The target is a CENP-V/GFA domain-containing protein from Agaricomycetes.

Target sequence: MSTPLKGSCYCKSVTYAVSGAPVLSAFCHCTQCQRLAASPFVHTIHFEGSAVVWTHSEPHDDRLDTFVNPIKPWKTRYRCKNCGVCVASRNSKTGSCSVWGATLERDEDGKIKAWDVVKPTAHIFYGTRMLEVNDELGKWEGYEGKSNRVA

Starting minibinder sequence: GLLNLAEYEPDELAHIELMQKFLLDGMHSDKEDEELKGMSDGEKEARKARRRNTPAFQGMLRRRMAQYRQRKRLVRRQ

In silico complex, binder last:
């Protein structure tokens, strides 16, 4: 058993803990992630759904808002009512829960604690990238291992 | 080549199975969802088996299991 990873929204009103190892960790360049985060790409980390638990005080509705894009009704996104940051999502088709890596707890140098546990293995949906990323990670048209490589 | 399952501990085998389930059973891009339209259950199972056995999918599993093992080594040193 490992020490749980911790994360939060920007204002710290919403907090969570994560146990277990990721089933997927990637930099996603799809246009939906870009719009949702107003960013070039998102570090998305997926776990078995029971691995991600809220650690802020109940009732959750005091702090958390949820929304669903009607085009993808199986995906529920969770965001802080105060600062608006989306920290997690749940997928009813797979039973998985994702968090965005940028919401994970940082050390004194501003780096994500336990990076080796959560670091991405790929860039996914790389066709709609806003920039080239010249790292050693594979770049894929869709999900890693089940789409064509871009580079 | 395929992962040599004899080289993995029970918890590692469980993690491999979990990854395969999530990635093959439901975590589909829009392109994948389009490809699955009109397939029978038998055709879907054959597609998953072919996908599982590709070098790309097996390579992904190896990379993720190396990270999983790295995490285990760090925990043991704590």
């Amino acid at each position: 058993m490992s020490t749980p990873l911790k994360g939060s929204c920007y204002c710290k009103s919403v907090t969570y803990a994560v146990s277990g190892a990721p089933v997927l960790s990637a930099f996603c360049h799809c246009t939906q992630c870009q719009r949702l985060a107003a960013s070039p790409f998102v570090h998305t980390i997926h776990f078995e759904g029971s691995a991600v638990v809220w650690t802020h005080s109940e009732p959750h509705d005091d702090r958390l808002d949820t929304f669903v894009n009607p085009i993808k009704p199986w995906k529920t996104r969770y965001r802080c009512k105060n600062c608006g940051v989306c920290v997690a999502s749940r997928n009813s088709k797979t039973g998985s829960c994702s968090v965005w890596g940028a919401t994970l707890e940082r050390d004194e140098d501003g780096k994500i604690k336990a990076w080796d546990v959560v670091k991405p293995t790929a860039h996914i949906f790389y066709g709609t990238r806003m920039l080239e990323v010249n790292d050693e990670l594979g770049k894929w048209e869709g999900y890693e291992g089940k789409s064509n490589r871009v580079a | 080549g395929l992962l040599n399952l004899a080289e993995y501990e029970p918890d590692e085998l469980a993690h491999i199975e979990l990854m395969q389930k999530f990635l093959l059973d439901g975590m589909h891009s829009d392109k994948e969802d389009e490809e699955l339209k009109g397939m029978s259950d038998g055709e879907k199972e054959a597609r998953k088996a072919r996908r599982r056995n590709t070098p790309a999918f097996q390579g992904m599993l190896r990379r993720r299991m190396a990270q999983y093992r790295q995490r285990k080594r760090l925990v043991r040193r704590q």

All structures and binding effects described here are computed rather than measured.

Should the binder carry Glu32 to Asp and Ala56 to Glu, its predicted affinity falls sharply. Glu32, in helix 2, lies against target Lys146 and forms a salt bridge with it, while Ala56, in helix 4, fits against target Trp140 and Gly145. The mutant has no reliable bound structure. A shorter acid may miss the lysine, and a glutamate may crowd the alanine's site, but the effects cannot be separated. Neither change is kept.

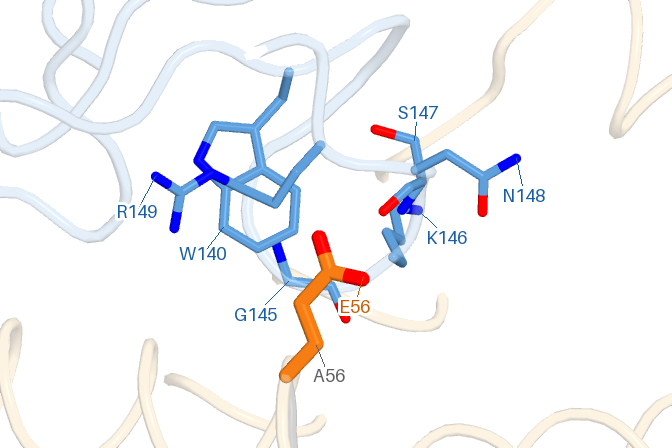
Ala56 to Glu, overlaid on the starting pose near target Trp140 and Gly145, with the old side chain gray, the new one orange and target residues blue. Only one of the repeated predictions is pictured each time, with dashes for its possible hydrogen bonds; only those that persist from model to model count as bonds in the text.

Leu23 to Tyr with Arg64 to Ser greatly weakens predicted binding. Arg64, in helix 4, touches target Val23 and Leu24, hydrogen-bonds to the Val23 backbone and pairs with target Glu144; serine only grazes Val23. Tyr23, in helix 1, keeps its backbone bond to target Lys146 and adds packing there, but the binder shifts and its His15 loses target Ala21 and Pro22. Losing the arginine's reach is a plausible cause, and both changes are dropped.

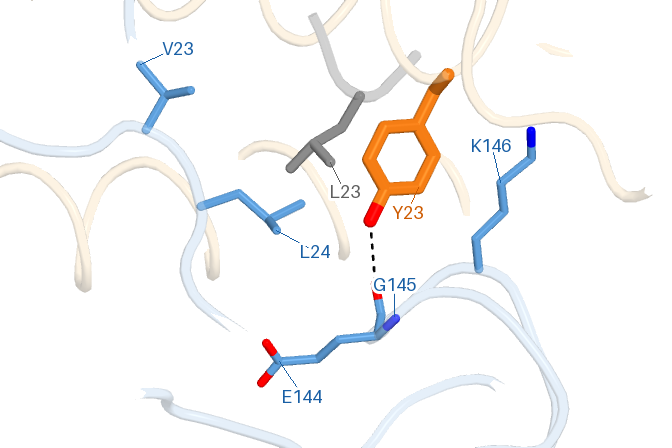
Leu23 to Tyr beside target Val23, Leu24 and Lys146.

For Glu32 to His alone, the computed verdict is a severely impaired binder. The mutant cannot be placed on the target with confidence. Histidine is mostly neutral and a poor substitute for glutamate opposite target Lys146, which suggests that this salt bridge helps anchor the binder. The starting design stands.

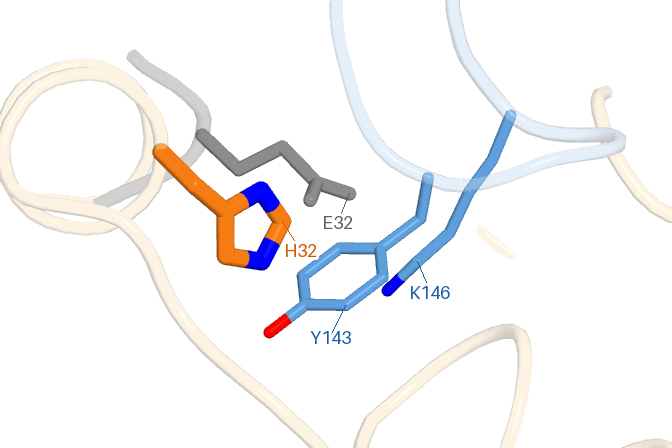
Glu32 to His, overlaid on the starting pose near target Tyr143 and Lys146.

With Met27 to Leu and Arg64 to Phe, expected affinity drops steeply. Met27, in a binder loop, rests on target His46 and Tyr143 and bonds through its backbone to target Lys146. No dependable pose emerges for the mutant. Branched leucine may fit less well than flexible methionine, and phenylalanine cannot make the polar contacts of Arg64, so either could be responsible. Both are discarded.

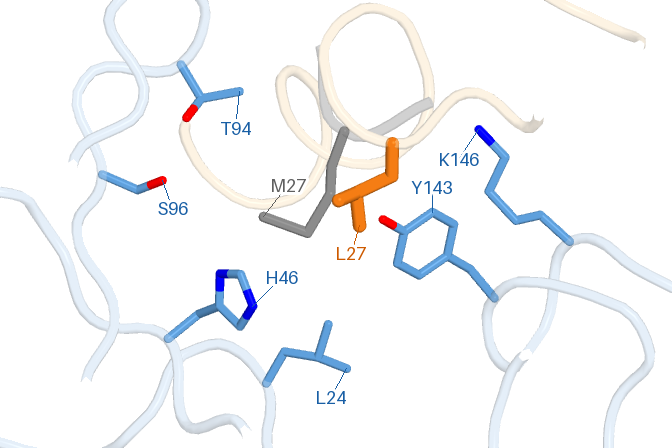
Met27 to Leu among target His46, Thr94, Tyr143 and Lys146.

Leu23 to Met improves predicted binding. Leucine contributes a backbone hydrogen bond to target Lys146; methionine keeps it and also settles against target Leu24 and Lys146, probably because its unbranched chain reaches farther. Binder Met60 and Arg63 gain contact with target Gly145 and Thr121, respectively. This mutant becomes the best design so far.

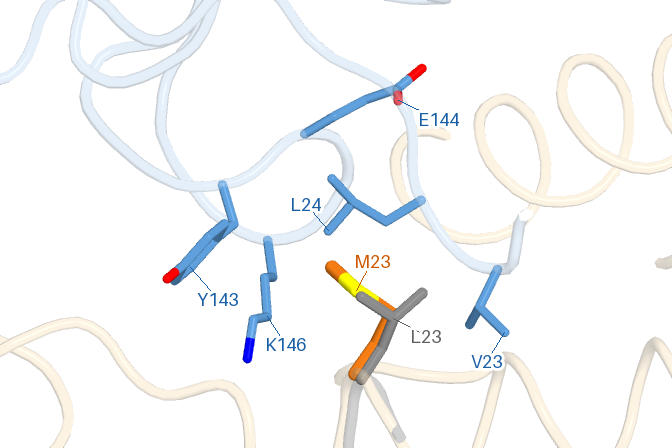
Leu23 to Met beside target Leu24, Tyr143 and Lys146.

The modelled verdict on Arg71 to Tyr is an improved binder. In helix 4, tyrosine preserves the arginine's contacts with target Gly20, Ala21 and Val117, including the hydrogen bond to the Gly20 backbone, and adds target Pro4. A ring seems to suit this largely nonpolar patch. Binder Gln67 and Gln70 also pick up contacts with target Val117. Tyr71 is carried forward with Met23.

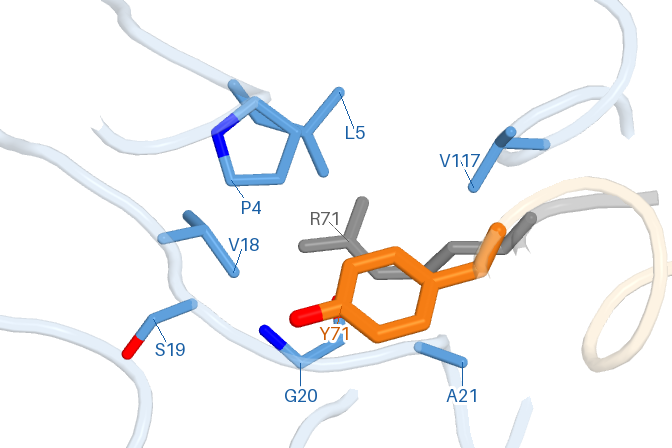
Arg71 to Tyr among target Pro4, Gly20, Ala21 and Val117.

Should the binder carry Phe22 to Ile, its predicted affinity holds about steady. The smaller side chain in helix 1 still covers target Val23, Thr94 and Ser96 but gives up Leu24 and His46, while binder Arg64 trades its bond to target Val23 for bonds to Ser25 and Thr121. Hydrophobic bulk appears sufficient here without a ring. Phe22 stays.

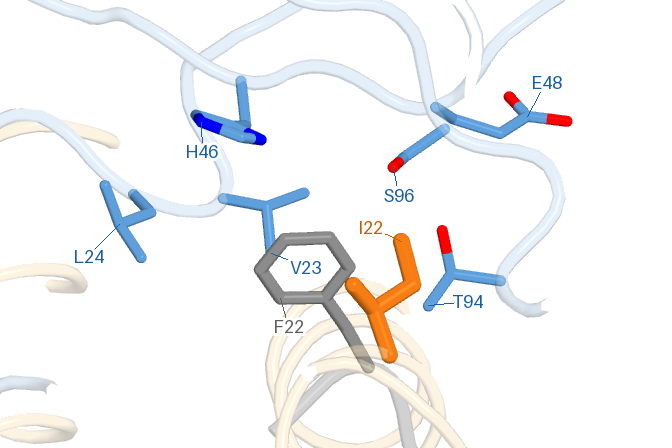
Phe22 to Ile near target Val23, His46, Thr94 and Ser96.

Gln70 to Val has little effect on computed binding. Glutamine, in helix 4, lies against target Asp116 and Val117, whereas valine reaches only Asp116. Binder Tyr71 also loses target Pro4. These contacts appear dispensable, but the change offers no advantage and is not kept.

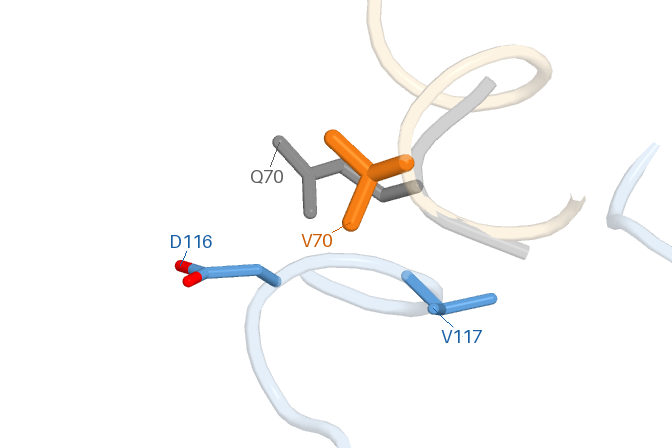
Gln70 to Val beside target Asp116 and Val117.

For Arg63 to Pro, the prediction is a much poorer binder. Proline still touches target Thr121 but loses the salt bridge to Glu144. Binder Met23 and Glu32 lose their packing against target Lys146, and binder Arg51 comes close to that like-charged lysine. Proline lacks the backbone hydrogen that a helix needs, so distortion of helix 4 may explain these wider effects. Arg63 stays.

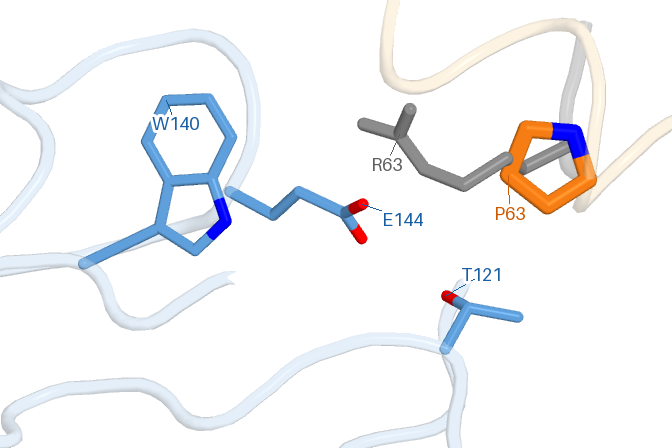
Arg63 to Pro near target Thr121, Trp140 and Glu144.

If the binder takes Asp33 to Glu and Arg63 to Met, its expected affinity stays roughly level. In helix 2, the longer acid turns a glancing contact with target Lys93 into a salt bridge. Met63 keeps target Thr121 and, like proline, forfeits Glu144. The new bridge may offset the lost one, or proline's damage may come mainly from its backbone. Neither change is adopted.

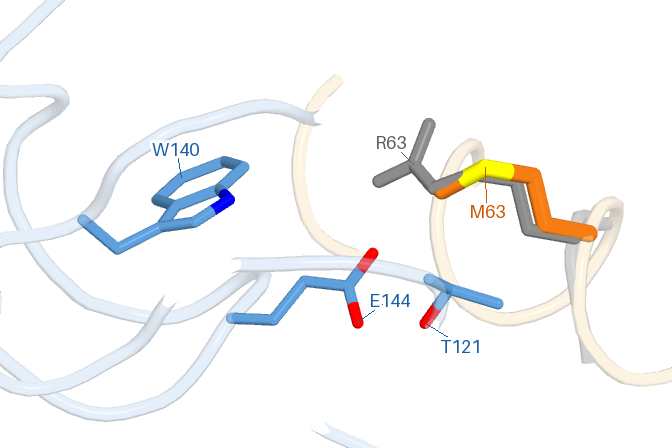
Arg63 to Met near target Thr121, Trp140 and Glu144.

Met19 to Val with Arg51 to Ile strengthens predicted binding. Val19, in helix 1, maintains contact with target Val23. Ile51, in helix 3, still lies against target Lys146 but gives up arginine's hydrogen bond to its backbone. Removing a positive charge beside that lysine may help, though neither change is tested alone. In helix 4, Arg64 exchanges its polar links to target Val23 and Glu144 for a bond to Thr121, and Gln67 gains contacts with target Asp116 and Val117. Both changes join the best design so far.

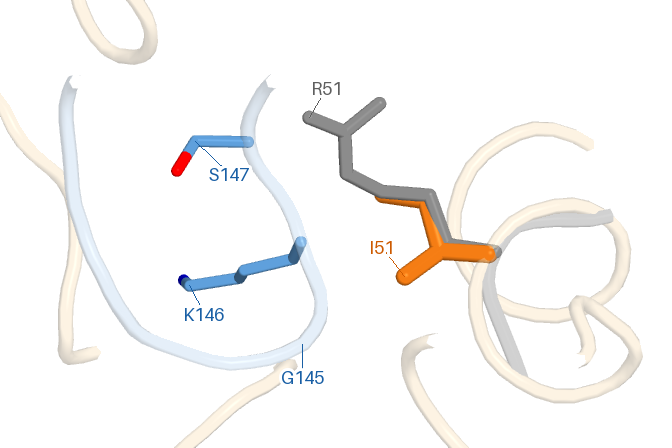
Arg51 to Ile beside target Gly145, Lys146 and Ser147.

The computed verdict on His15 to Arg is an equivalent binder. Histidine, in helix 1, sits on target Ala21 and bonds to the Pro22 backbone. Arginine instead bonds to the Ala21 backbone and forms a salt bridge with target Glu48, while binder Leu74 loses target Ala114. The trade looks even, and His15 stays.

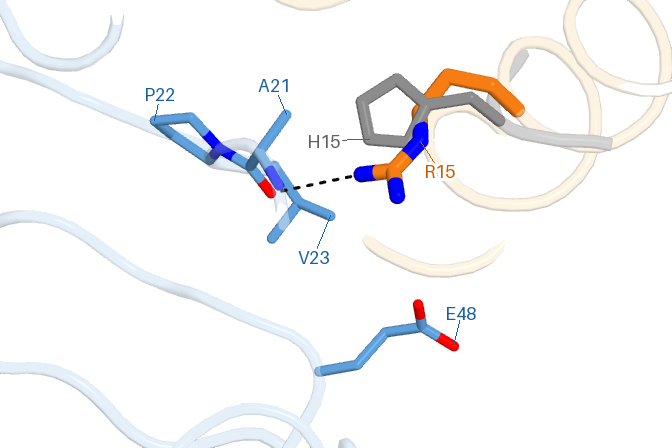
His15 to Arg near target Ala21, Pro22 and Glu48.

Should the binder carry His28 to Tyr, its modelled affinity hardly moves. Either ring at this loop position only brushes target Tyr143 and Lys146, so the side chain probably contributes little to the interface. His28 is retained.

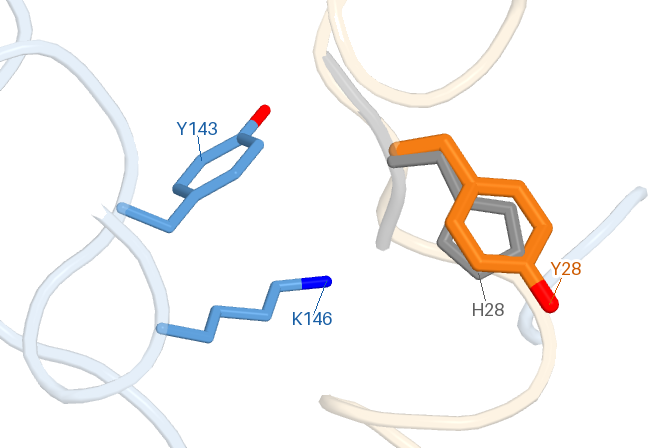
His28 to Tyr near target Tyr143 and Lys146.

Glu32 to Leu with Phe57 to Leu is predicted to weaken binding severely. Leu57, in helix 4, preserves both the packing and the backbone-to-backbone bond with target Gly145. Leu32 loses target Lys146 and finds no lasting partner, and in the neighbouring loop Met27 loses target Tyr143 and Lys146 while Ser29 loses target Phe125. The histidine mutant at position 32 points to the missing acid as the likelier cause, though a cost from Leu57 cannot be excluded. Both changes are dropped.

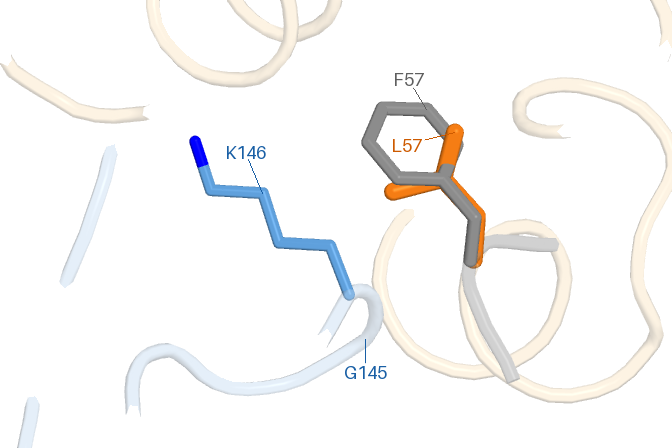
Phe57 to Leu beside target Gly145 and Lys146.

For Ser29 to Ile with Arg64 to Tyr, the predicted verdict is an impaired binder. Ile29 adds target Tyr143 to the existing Phe125 contact. Tyr64 keeps target Val23 and Thr121, reaches Pro22 and Leu24, and bonds to the Ser25 backbone. Elsewhere, binder Met27 and Glu32 lose packing with target Thr94 and Lys146, respectively, and binder Gln67 loses its bond to target Asp116. Given the gains, the contacts do not clearly explain the decline. Neither change is kept.

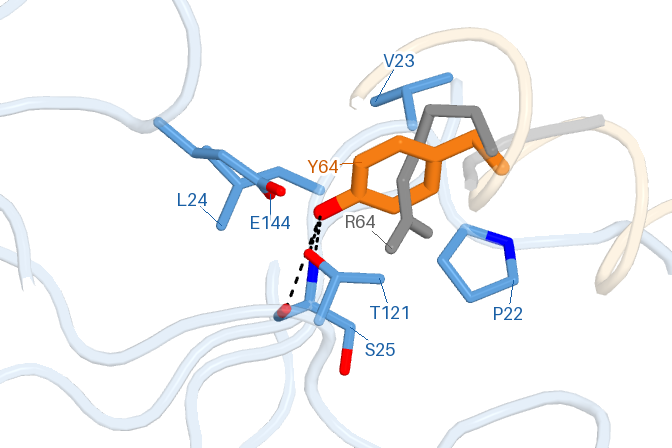
Arg64 to Tyr among target Pro22, Val23, Leu24, Ser25 and Thr121.

With Met60 to Lys, expected affinity remains about the same. Lysine, in helix 4, lies against target Glu144 as methionine does and adds a salt bridge, while the packing of binder Met23 moves from target Lys146 to Tyr143. The charge pair may only repay the cost of shedding water. Met60 stays.

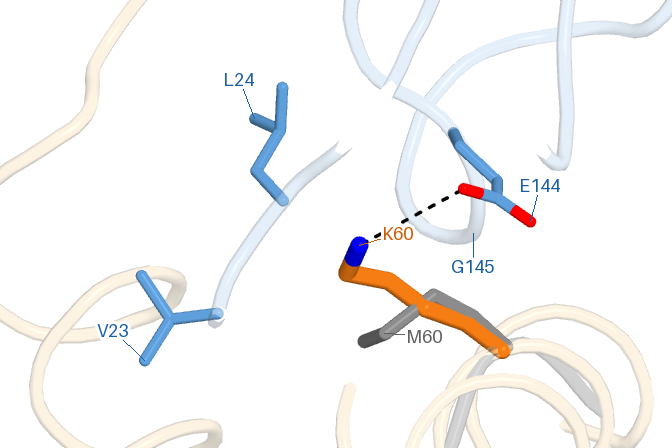
Met60 to Lys near target Glu144 and Gly145.

The best design overall carries Met19 to Val, Leu23 to Met, Arg51 to Ile and Arg71 to Tyr. It is predicted to bind far better than the start, and its interface is modelled with confidence.

Final sequence: GLLNLAEYEPDELAHIELVQKFMLDGMHSDKEDEELKGMSDGEKEARKARIRNTPAFQGMLRRRMAQYRQYKRLVRRQ

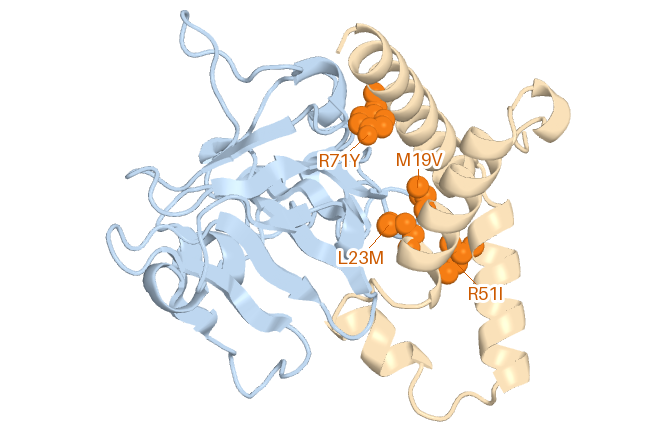
The whole final complex, with the target pale blue, the binder pale orange and side chains that differ from the start as orange spheres.

The predictions favor a binder that surrounds target Lys146. The clearest preference is for glutamate at binder position 32, supported by backbone bonds from Met23 and Met27 and packing from Met23 and Ile51, the last favored together with Val19. Alongside, small Ala56 and the backbone of Phe57 meet target Gly145. Target Val23 takes hydrophobic side chains from binder positions 18, 19 and 22, with phenylalanine or isoleucine serving at 22. Along helix 4, the favored arrangement has Arg64 spanning target Val23 and Thr121, Gln67 bonding to the target backbone, and Tyr71 covering target Pro4, Gly20, Ala21 and Val117.

Binder positions 15, 28, 60 and 70 tolerate the substitutions tried, as do 33 and 63 when changed together to glutamate and methionine, and none of the mutants that place a new salt bridge at the changed residue shows a predicted gain. The predictions argue against replacing Glu32 or putting proline within helix 4. They also call for caution with a large acid at 56 and with serine or an aromatic ring at 64, although each of those is tested only alongside another change.